Biochemist: The site on ankyrin-repeat protein A from Enterobacteriaceae mixes greasy helical surfaces with polar loops and scattered charges. How does an 86-residue minibinder cover the hydrocarbon while satisfying the polar groups?

The target is: MFSAIQHKQQNVVEMVYLALSDHARLFGFTAEDIMDFWQHKAPQKYSAFELACELGHRVIAELIFNTLNKMAESFGFTDNPRYIAEKNYMEALLKKASPHTVR

The starting binder is: QSLKTTTVTMKLSPERVAALEEDARAIRAAGEGALLGADHFSLSAVVDEKDPNVFSFNARFKSKGFRVRIDVNKKTKEMTLTSEVQ

A model of the two together, with the target as the first chain:
């Protein structure tokens, strides 16, 4: 039952990130613009990824993480230092959040 | 300076449409800012005034003035994604 609420939010969040991923190139977004989308922190001191981790929404956190990686590959900035630092940070948070799911 | 807009349409499974409809009801019931997207983007949901088979989401990112409108027709199972930059 609790996962149904998460699944509801996951579906629209997935569609929003799909729109960003599919349309960013058309709008001329640079690697730095894309990284700004992921690293934006509201007055609450959390990025969207950090908030998803804090709230235990692992599927949403993984969606946000994987969307960035796909965009970095598509836009050709996988060797960008800003991206690499963010990727490593997000991987560490995902690993910390569920050390027992490896089973 | 000039407004840029793009649109794509895709067909959804009945299960995906039902899941999105439930998300829309939850967003309407919770009000603006109660959902995960409040800190990353603002998210709202409405039923279309002209066609009760259509429901929509509006998402606004803080960066670049990027906005997404998602329209879902629960009869035809079509979803339209409309993105724009201010």
């Amino acid at each position: 039952m609790f996962s149904a609420i998460q699944h509801k939010q996951q579906n629209v969040v997935e569609m929003v990130y799909l729109a960003l991923s599919d349309h960013a190139r058309l709008f001329g977004f640079t690697a730095e613009d894309i990284m700004d989308f992921w690293q934006h922190k509201a007055p609450q001191k959390y990025s969207a990824f950090e908030l998803a981790c804090e709230l235990g929404h692992r599927v949403i956190a993984e969606l946000i993480f994987n969307t960035l990686n796909k965009m970095a590959e598509s836009f050709g900035f996988t060797d960008n230092p800003r991206y690499i630092a963010e990727k490593n940070y997000m991987e560490a948070l995902l690993k910390k959040a569920s050390p027992h799911t490896v089973r | 300076q000039s407004l840029k807009t793009t649109t794509v349409t895709m067909k959804l499974s009945p299960e995906r449409v039902a899941a999105l409809e439930e998300d829309a009801r939850a967003i309407r019931a919770a009000g603006e800012g109660a959902l995960l997207g409040a800190d990353h983007f603002s998210l709202s949901a409405v039923v279309d005034e002209k066609d009760p088979n259509v429901f929509s989401f509006n998402a606004r990112f803080k960066s670049k003035g990027f906005r997404v409108r998602i329209d879902v027709n629960k009869k035809t199972k079509e979803m339209t994604l409309t993105s724009e930059v201010q």

Structural biologist: We can compare mutants, each against the best so far, the working design. All structures and binding outcomes here are computed, not measured.

Biochemist: Does binding rise with Asp23Ser and Lys64Arg?

Structural biologist: No, it is predicted to fall. Binder Asp23, in helix 1, hydrogen-bonds to the backbone of target Gln9 and Val12, while binder Lys64, in a loop, forms a salt bridge with target Asp33. The mutant has no reliable pose. Arginine keeps the charge, so I suspect the serine.

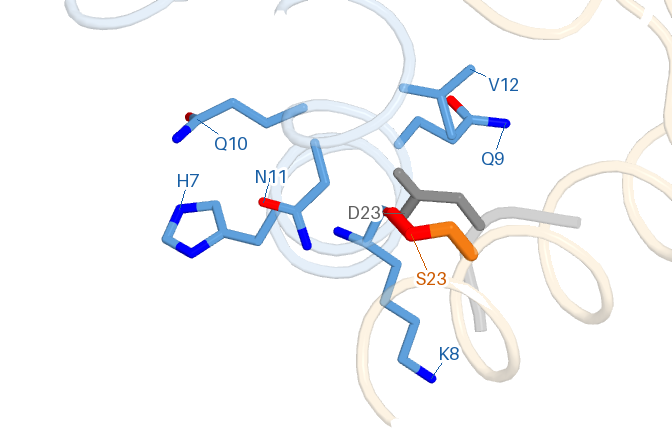
Asp23Ser near target Gln9 and Val12, with the old side chain gray, the new one orange and target residues blue. Here and below, any dashes link polar atoms that lie close in one sampled model; the description keeps to bonds found in a majority of the models.

Biochemist: What is the effect of Met79Val with Ser83Asn?

Structural biologist: Unfavourable: predicted binding suffers. In binder strand 5, Met79 touches target Met15, and Ser83 hydrogen-bonds to target His23. Valine may lack reach and asparagine may misplace that bond, but the mutant's placement is too uncertain to tell.

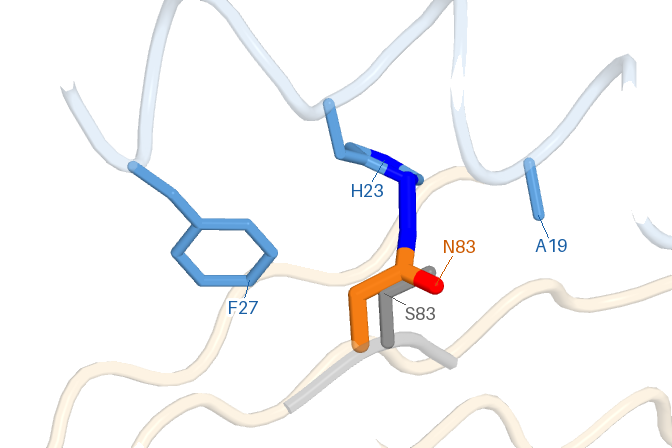
Ser83Asn near target His23 and Phe27.

Biochemist: Should Ala34Ser with Ser63Leu be avoided?

Structural biologist: No, it boosts predicted binding and becomes the working design. Binder loop residue 63 touches target Phe37 as serine and also reaches Phe29 and Asp33 as leucine, although its neighbours lose Phe37. Binder loop position 34 makes no steady contact either way, so leucine's broader packing is the likelier cause.

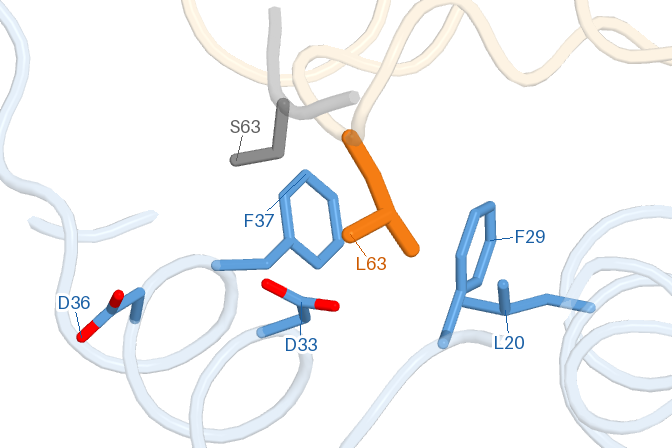
Ser63Leu beside target Phe29, Asp33 and Phe37.

Biochemist: Do Leu36Tyr and His40Glu raise binding?

Structural biologist: No, modelled binding falls. These binder loop residues change partners as the pose shifts. Residue 36 trades glancing contacts around target Leu51 and Ile60 for Ser3. Residue 40 loses a hydrogen bond to the backbone of target Tyr46 and moves against Ala42 and Pro43. Added bulk or charge may displace the loop.

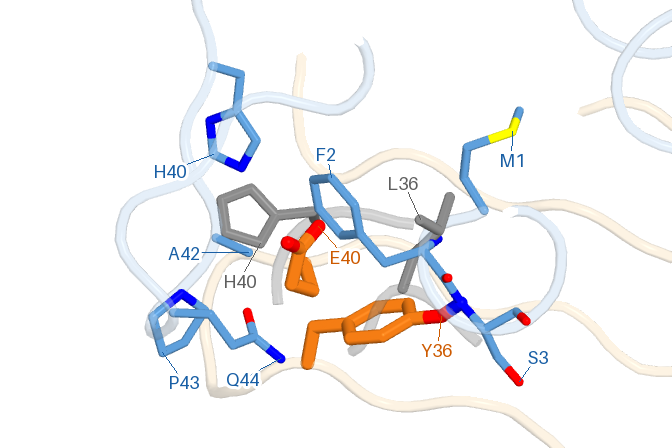
His40Glu and Leu36Tyr near target Ser3, Ala42 and Pro43, with the old binder laid onto the new pose.

Biochemist: How would you characterise Lys64Ile with Phe66Asn?

Structural biologist: Very unfavourable: predicted binding suffers badly, and no dependable pose emerges. Binder Phe66, in strand 4, lies against target Leu20, Phe27 and Phe29, a greasy patch probably ill suited to asparagine. Isoleucine also cannot replace lysine's salt bridge to target Asp33.

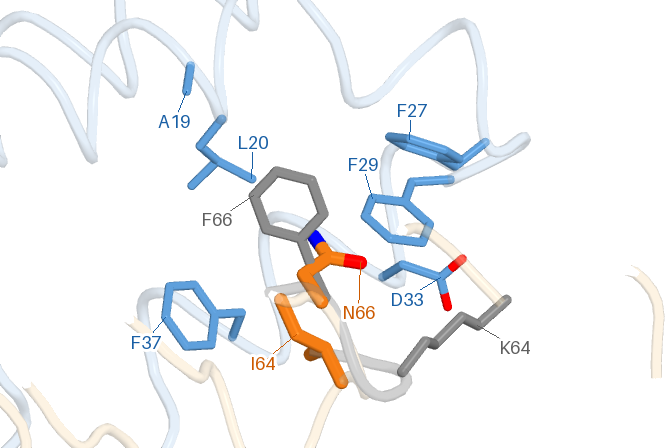
Lys64Ile and Phe66Asn laid onto the earlier pose, near target Leu20, Phe27, Phe29 and Asp33.

Biochemist: Should I avoid Thr5Leu with Asp23Trp?

Structural biologist: Yes, computed binding drops sharply. Binder Thr5, in strand 1, only grazes target Phe27, whereas binder Asp23 bonds to the backbone of target Gln9, Asn11 and Val12. Its carboxylate seems to cap the start of a target helix, which tryptophan could not do, though the mutant cannot be placed reliably.

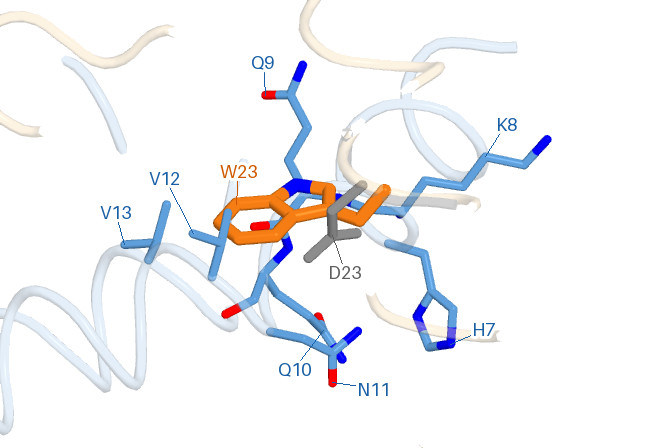
Asp23Trp laid onto the earlier pose, near target Gln9, Asn11 and Val12.

Biochemist: Does binding rise after Phe66Met and Met79Trp?

Structural biologist: No, it is predicted to fall steeply, leaving the pose unresolved. Methionine is hydrophobic but may not match a flat ring against target Phe27 and Phe29. Alternatively, tryptophan may crowd target Met15, where binder Met79 rests.

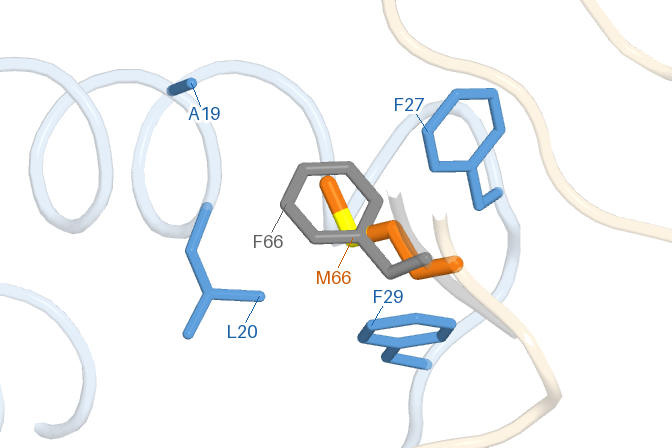
Phe66Met near target Leu20, Phe27 and Phe29.

Biochemist: What effect do Asp23Gln and Ile70Trp have?

Structural biologist: A strongly unfavourable one on predicted binding, with no trustworthy pose. Glutamine is longer than aspartate and neutral, so it may miss the target backbone. Binder Ile70, in strand 4, just brushes target Val12, Met15 and Val16, but light contact need not mean room for tryptophan.

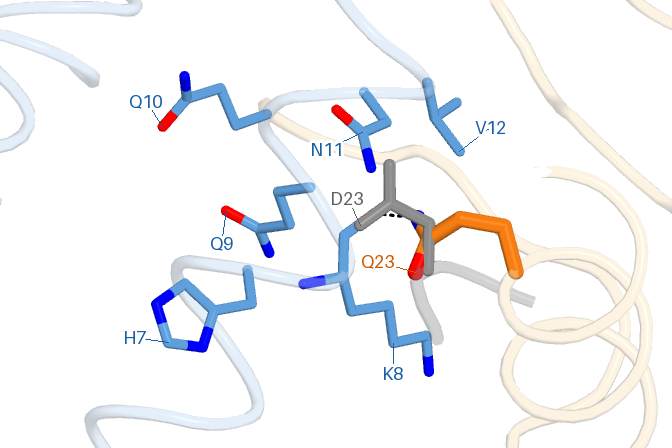
Asp23Gln beside target Gln9, Asn11 and Val12.

Biochemist: Should Leu43Glu with Val68Ile be avoided?

Structural biologist: Yes, modelled binding drops. Binder Leu43, in strand 2, touches target Val12, while glutamate finds no lasting partner. In strand 4, binder residue 68 keeps target Ala19 and adds Val16. The cost of putting charge near hydrocarbon probably outweighs that extra packing.

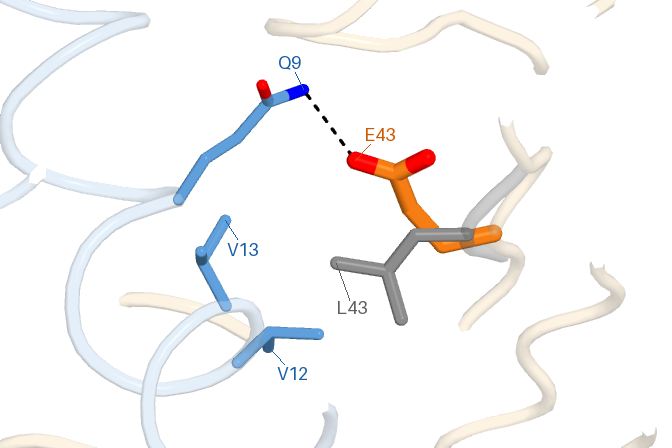
Leu43Glu near target Gln9, Val12 and Val13.

Biochemist: Does binding improve with Phe41Ile and Ala59Arg?

Structural biologist: No, predicted binding falls a long way. Binder Phe41 and Ala59, in strands 2 and 3, both meet target Val16. A long, charged arginine plausibly cannot fit where alanine sits, and losing the ring may also matter, but there is no credible pose to inspect.

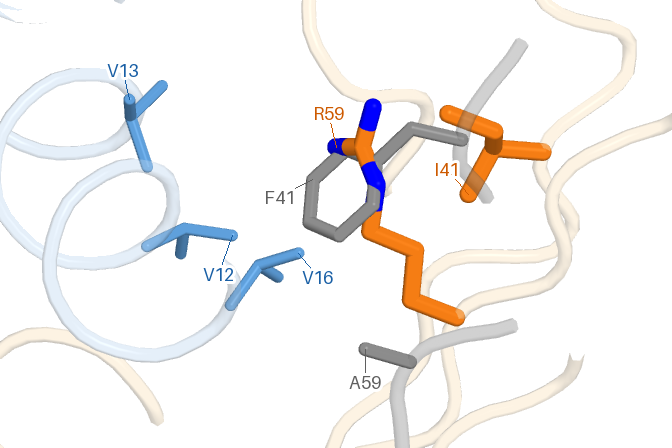
Ala59Arg and Phe41Ile near target Val12, Val13 and Val16.

Biochemist: Characterise Thr6Ile with Leu81Val.

Structural biologist: Favourable: predicted binding improves, and both replacements carry forward. In the working design, strand 1 residue Thr6 touches only target His23; isoleucine also reaches Leu26 and Phe27. The shorter valine in strand 5 loosens contact with target Ala19. I would infer that exchanging threonine's hydroxyl for hydrocarbon drives the gain.

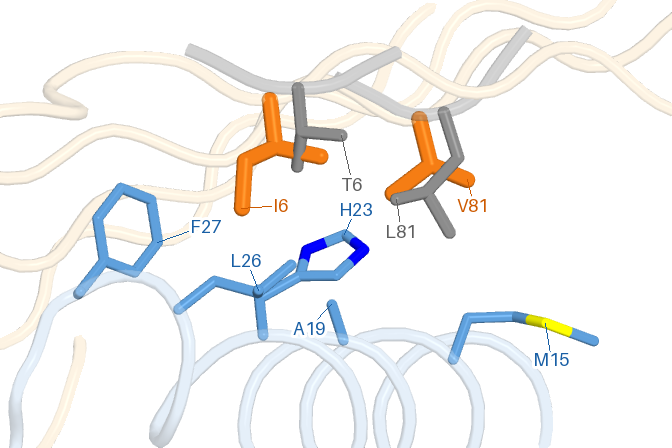
Thr6Ile and Leu81Val near target Ala19, His23, Leu26 and Phe27.

Biochemist: Should I avoid Ala30Thr with Leu63Glu?

Structural biologist: No, the pair boosts computed binding and joins the working design. Binder Glu63 retains leucine's contacts with target Asp36, Phe37 and His40, and adds a hydrogen bond to that histidine. That may explain the gain despite the nearby negative charge. Binder position 30, in helix 1, has no steady partner before or after.

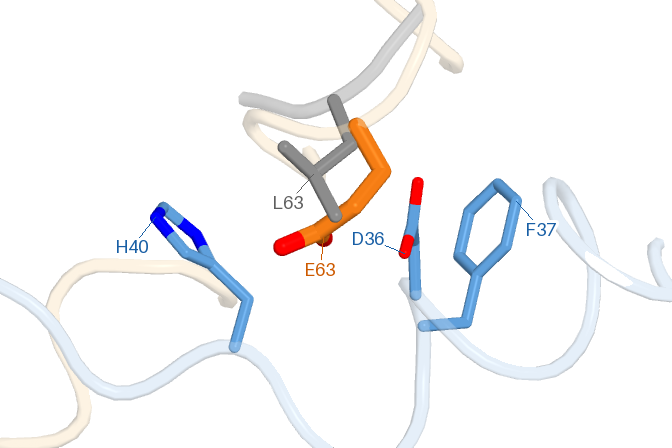
Leu63Glu beside target Asp36, Phe37 and His40.

Biochemist: Do Phe57Leu and Phe66Ile increase binding?

Structural biologist: No, it falls heavily in the prediction, and the pose is uncertain. Binder Phe57, in strand 3, meets target Val12, while binder Phe66 covers target Leu20, Phe27, Phe29 and Phe37. Both replacements remain greasy, suggesting that ring size or shape matters at one or both positions.

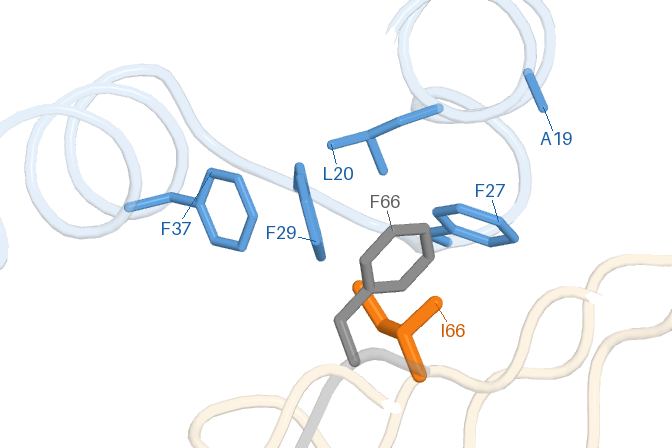
Phe66Ile near target Leu20, Phe27, Phe29 and Phe37.

Biochemist: What is the effect of Ser34Ala with His40Gln?

Structural biologist: Favourable: modelled binding improves, and both are kept. The restored binder Ala34 touches target Gln9 and hydrogen-bonds to it through its own backbone. Binder residue 40 exchanges a hydrogen bond to target Gln44 for one to the backbone of Phe37, and touches Ser47. Binder Leu35 and Ala38 also gain packing around target Ala48. The loop seems better seated, though neither replacement can take sole credit.

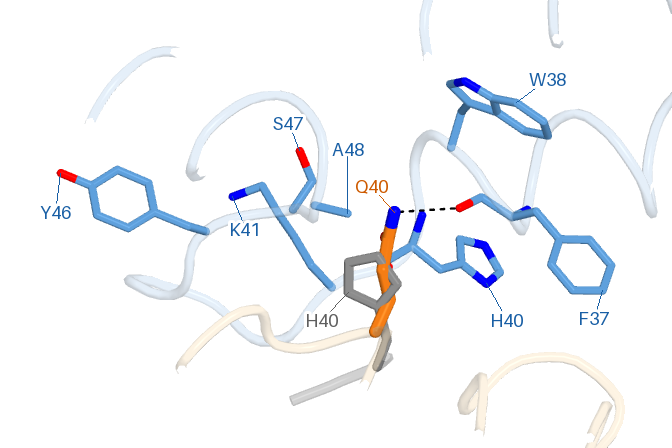
His40Gln near target Phe37, Ser47 and Ala48.

Biochemist: Should Leu43Tyr with Val85Thr be avoided?

Structural biologist: Yes, predicted binding drops. Binder Tyr43 keeps target Val12 and gains a hydrogen bond to Gln9, but binder Leu20 and Asp23 lose their packing against that valine. In strand 5, binder residue 85 keeps target Phe27 but loses Phe29. The new bond apparently cannot repay the lost packing.

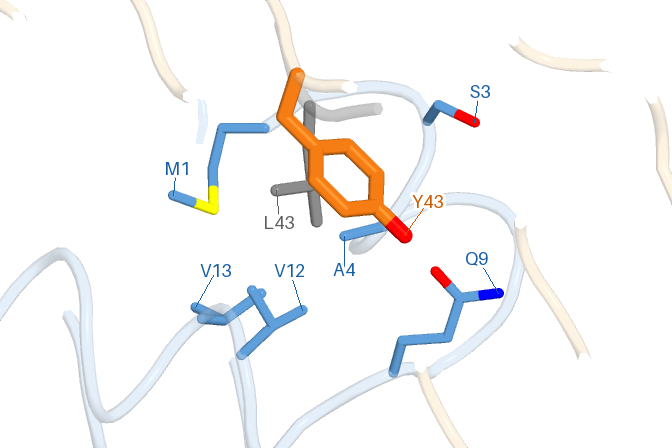
Leu43Tyr beside target Gln9 and Val12.

Biochemist: Does binding rise with Asp23Asn and Ala34Arg?

Structural biologist: No, computed binding falls sharply. Binder Asp23 bonds to the backbone of target Asn11 and Val12; asparagine bonds to that of Lys8 instead. Arginine loses alanine's hold on target Gln9, and a new salt bridge from binder Glu22 to target Lys8 does not compensate. Asparagine is nearly aspartate's size, so charge may matter, though arginine could share the blame.

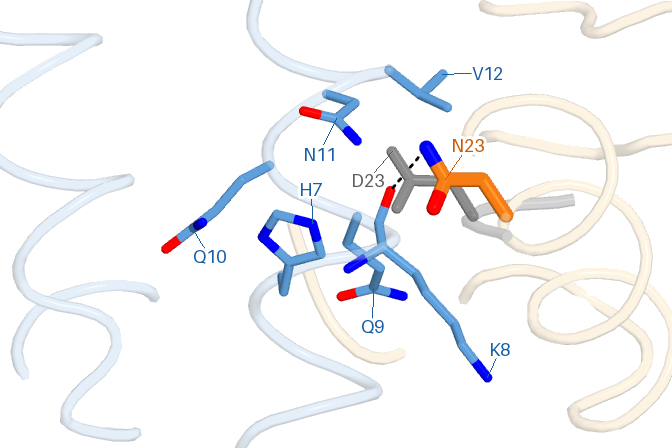
Asp23Asn near target Lys8, Asn11 and Val12.

Biochemist: How would you characterise Asp23Leu with Phe66Gln?

Structural biologist: Very unfavourable: predicted binding suffers greatly, without a convincing pose. Leucine cannot make aspartate's hydrogen bonds to the target backbone, and glutamine brings an amide to the greasy patch of target Leu20, Phe27 and Phe37. Both look chemically mismatched.

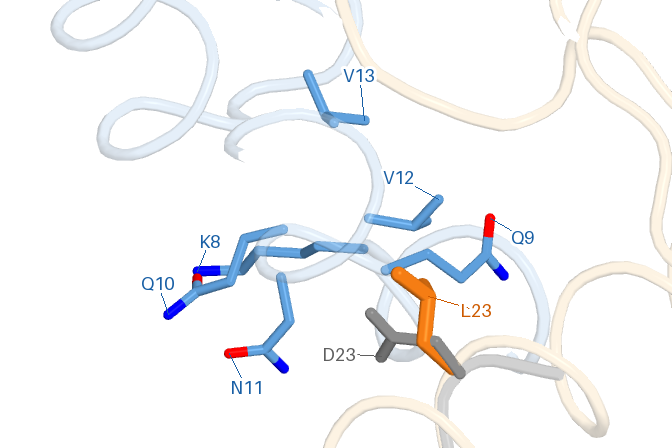
Asp23Leu laid onto the earlier pose, near target Gln9, Asn11 and Val12.

Biochemist: Should I avoid Leu20Tyr with Ala59Met?

Structural biologist: Yes, expected binding drops steeply. Binder Leu20, in helix 1, rests against target Asn11 and Val12, and binder Ala59 against target Val16. Both replacements add bulk, so crowding is plausible, although no reliable mutant structure shows it.

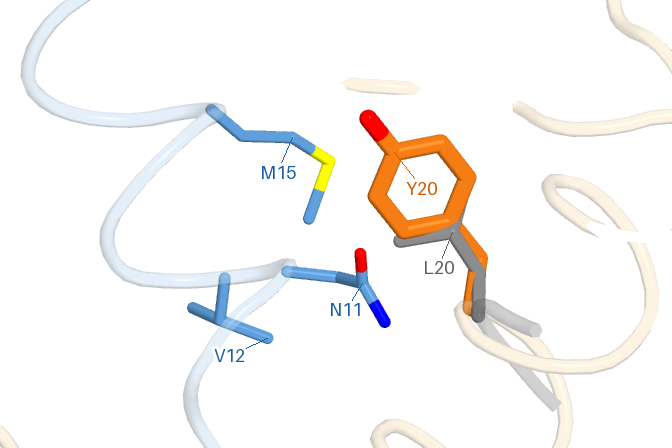
Leu20Tyr near target Asn11, Val12 and Met15.

Biochemist: Which design comes out best overall?

Structural biologist: The one carrying Thr6Ile, Ala30Thr, His40Gln, Ser63Glu and Leu81Val, with position 34 back at alanine. Its predicted binding is far better than the starting binder's, and its interface is modelled with confidence.

Its sequence is: QSLKTITVTMKLSPERVAALEEDARAIRATGEGALLGADQFSLSAVVDEKDPNVFSFNARFKEKGFRVRIDVNKKTKEMTVTSEVQ

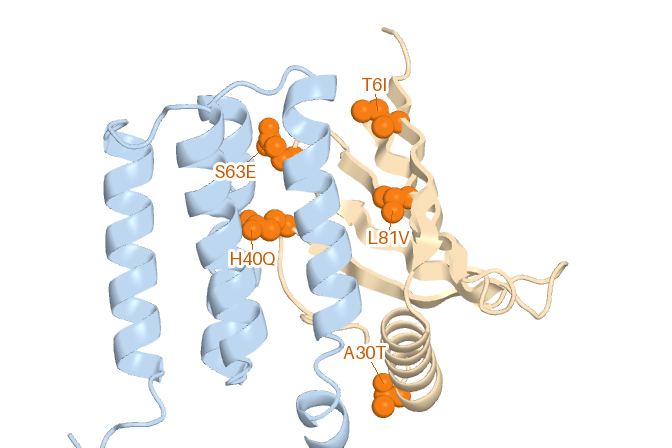
The final complex, with the target pale blue, the binder pale orange and side chains that differ from the start as orange spheres.

Biochemist: So what does this target want from a binder?

Structural biologist: Because replacements come in pairs, individual preferences are inferences. The predictions favour aspartate at binder position 23, bonding to the backbone of target Asn11 and Val12, and phenylalanine at 66, against target Leu20, Phe27 and Phe37. Every mutant that changes either fares worse.

Around these, they favour fitted hydrophobic packing: binder Leu20, Leu43 and Phe57 on target Val12, binder Phe41 and a small Ala59 on target Val16, and binder Ile6 and Val85 around target Phe27. In the binder's loops, they favour Ala34 beside target Gln9, Gln40 bonding to the target backbone, Glu63 bonding to target His40, and Lys64 paired with target Asp33.

They disfavour charge or much greater bulk facing target Val12, Met15 and Val16, non-aromatic substitutes for binder Phe66, and a new hydrogen bond bought at the expense of the surrounding packing.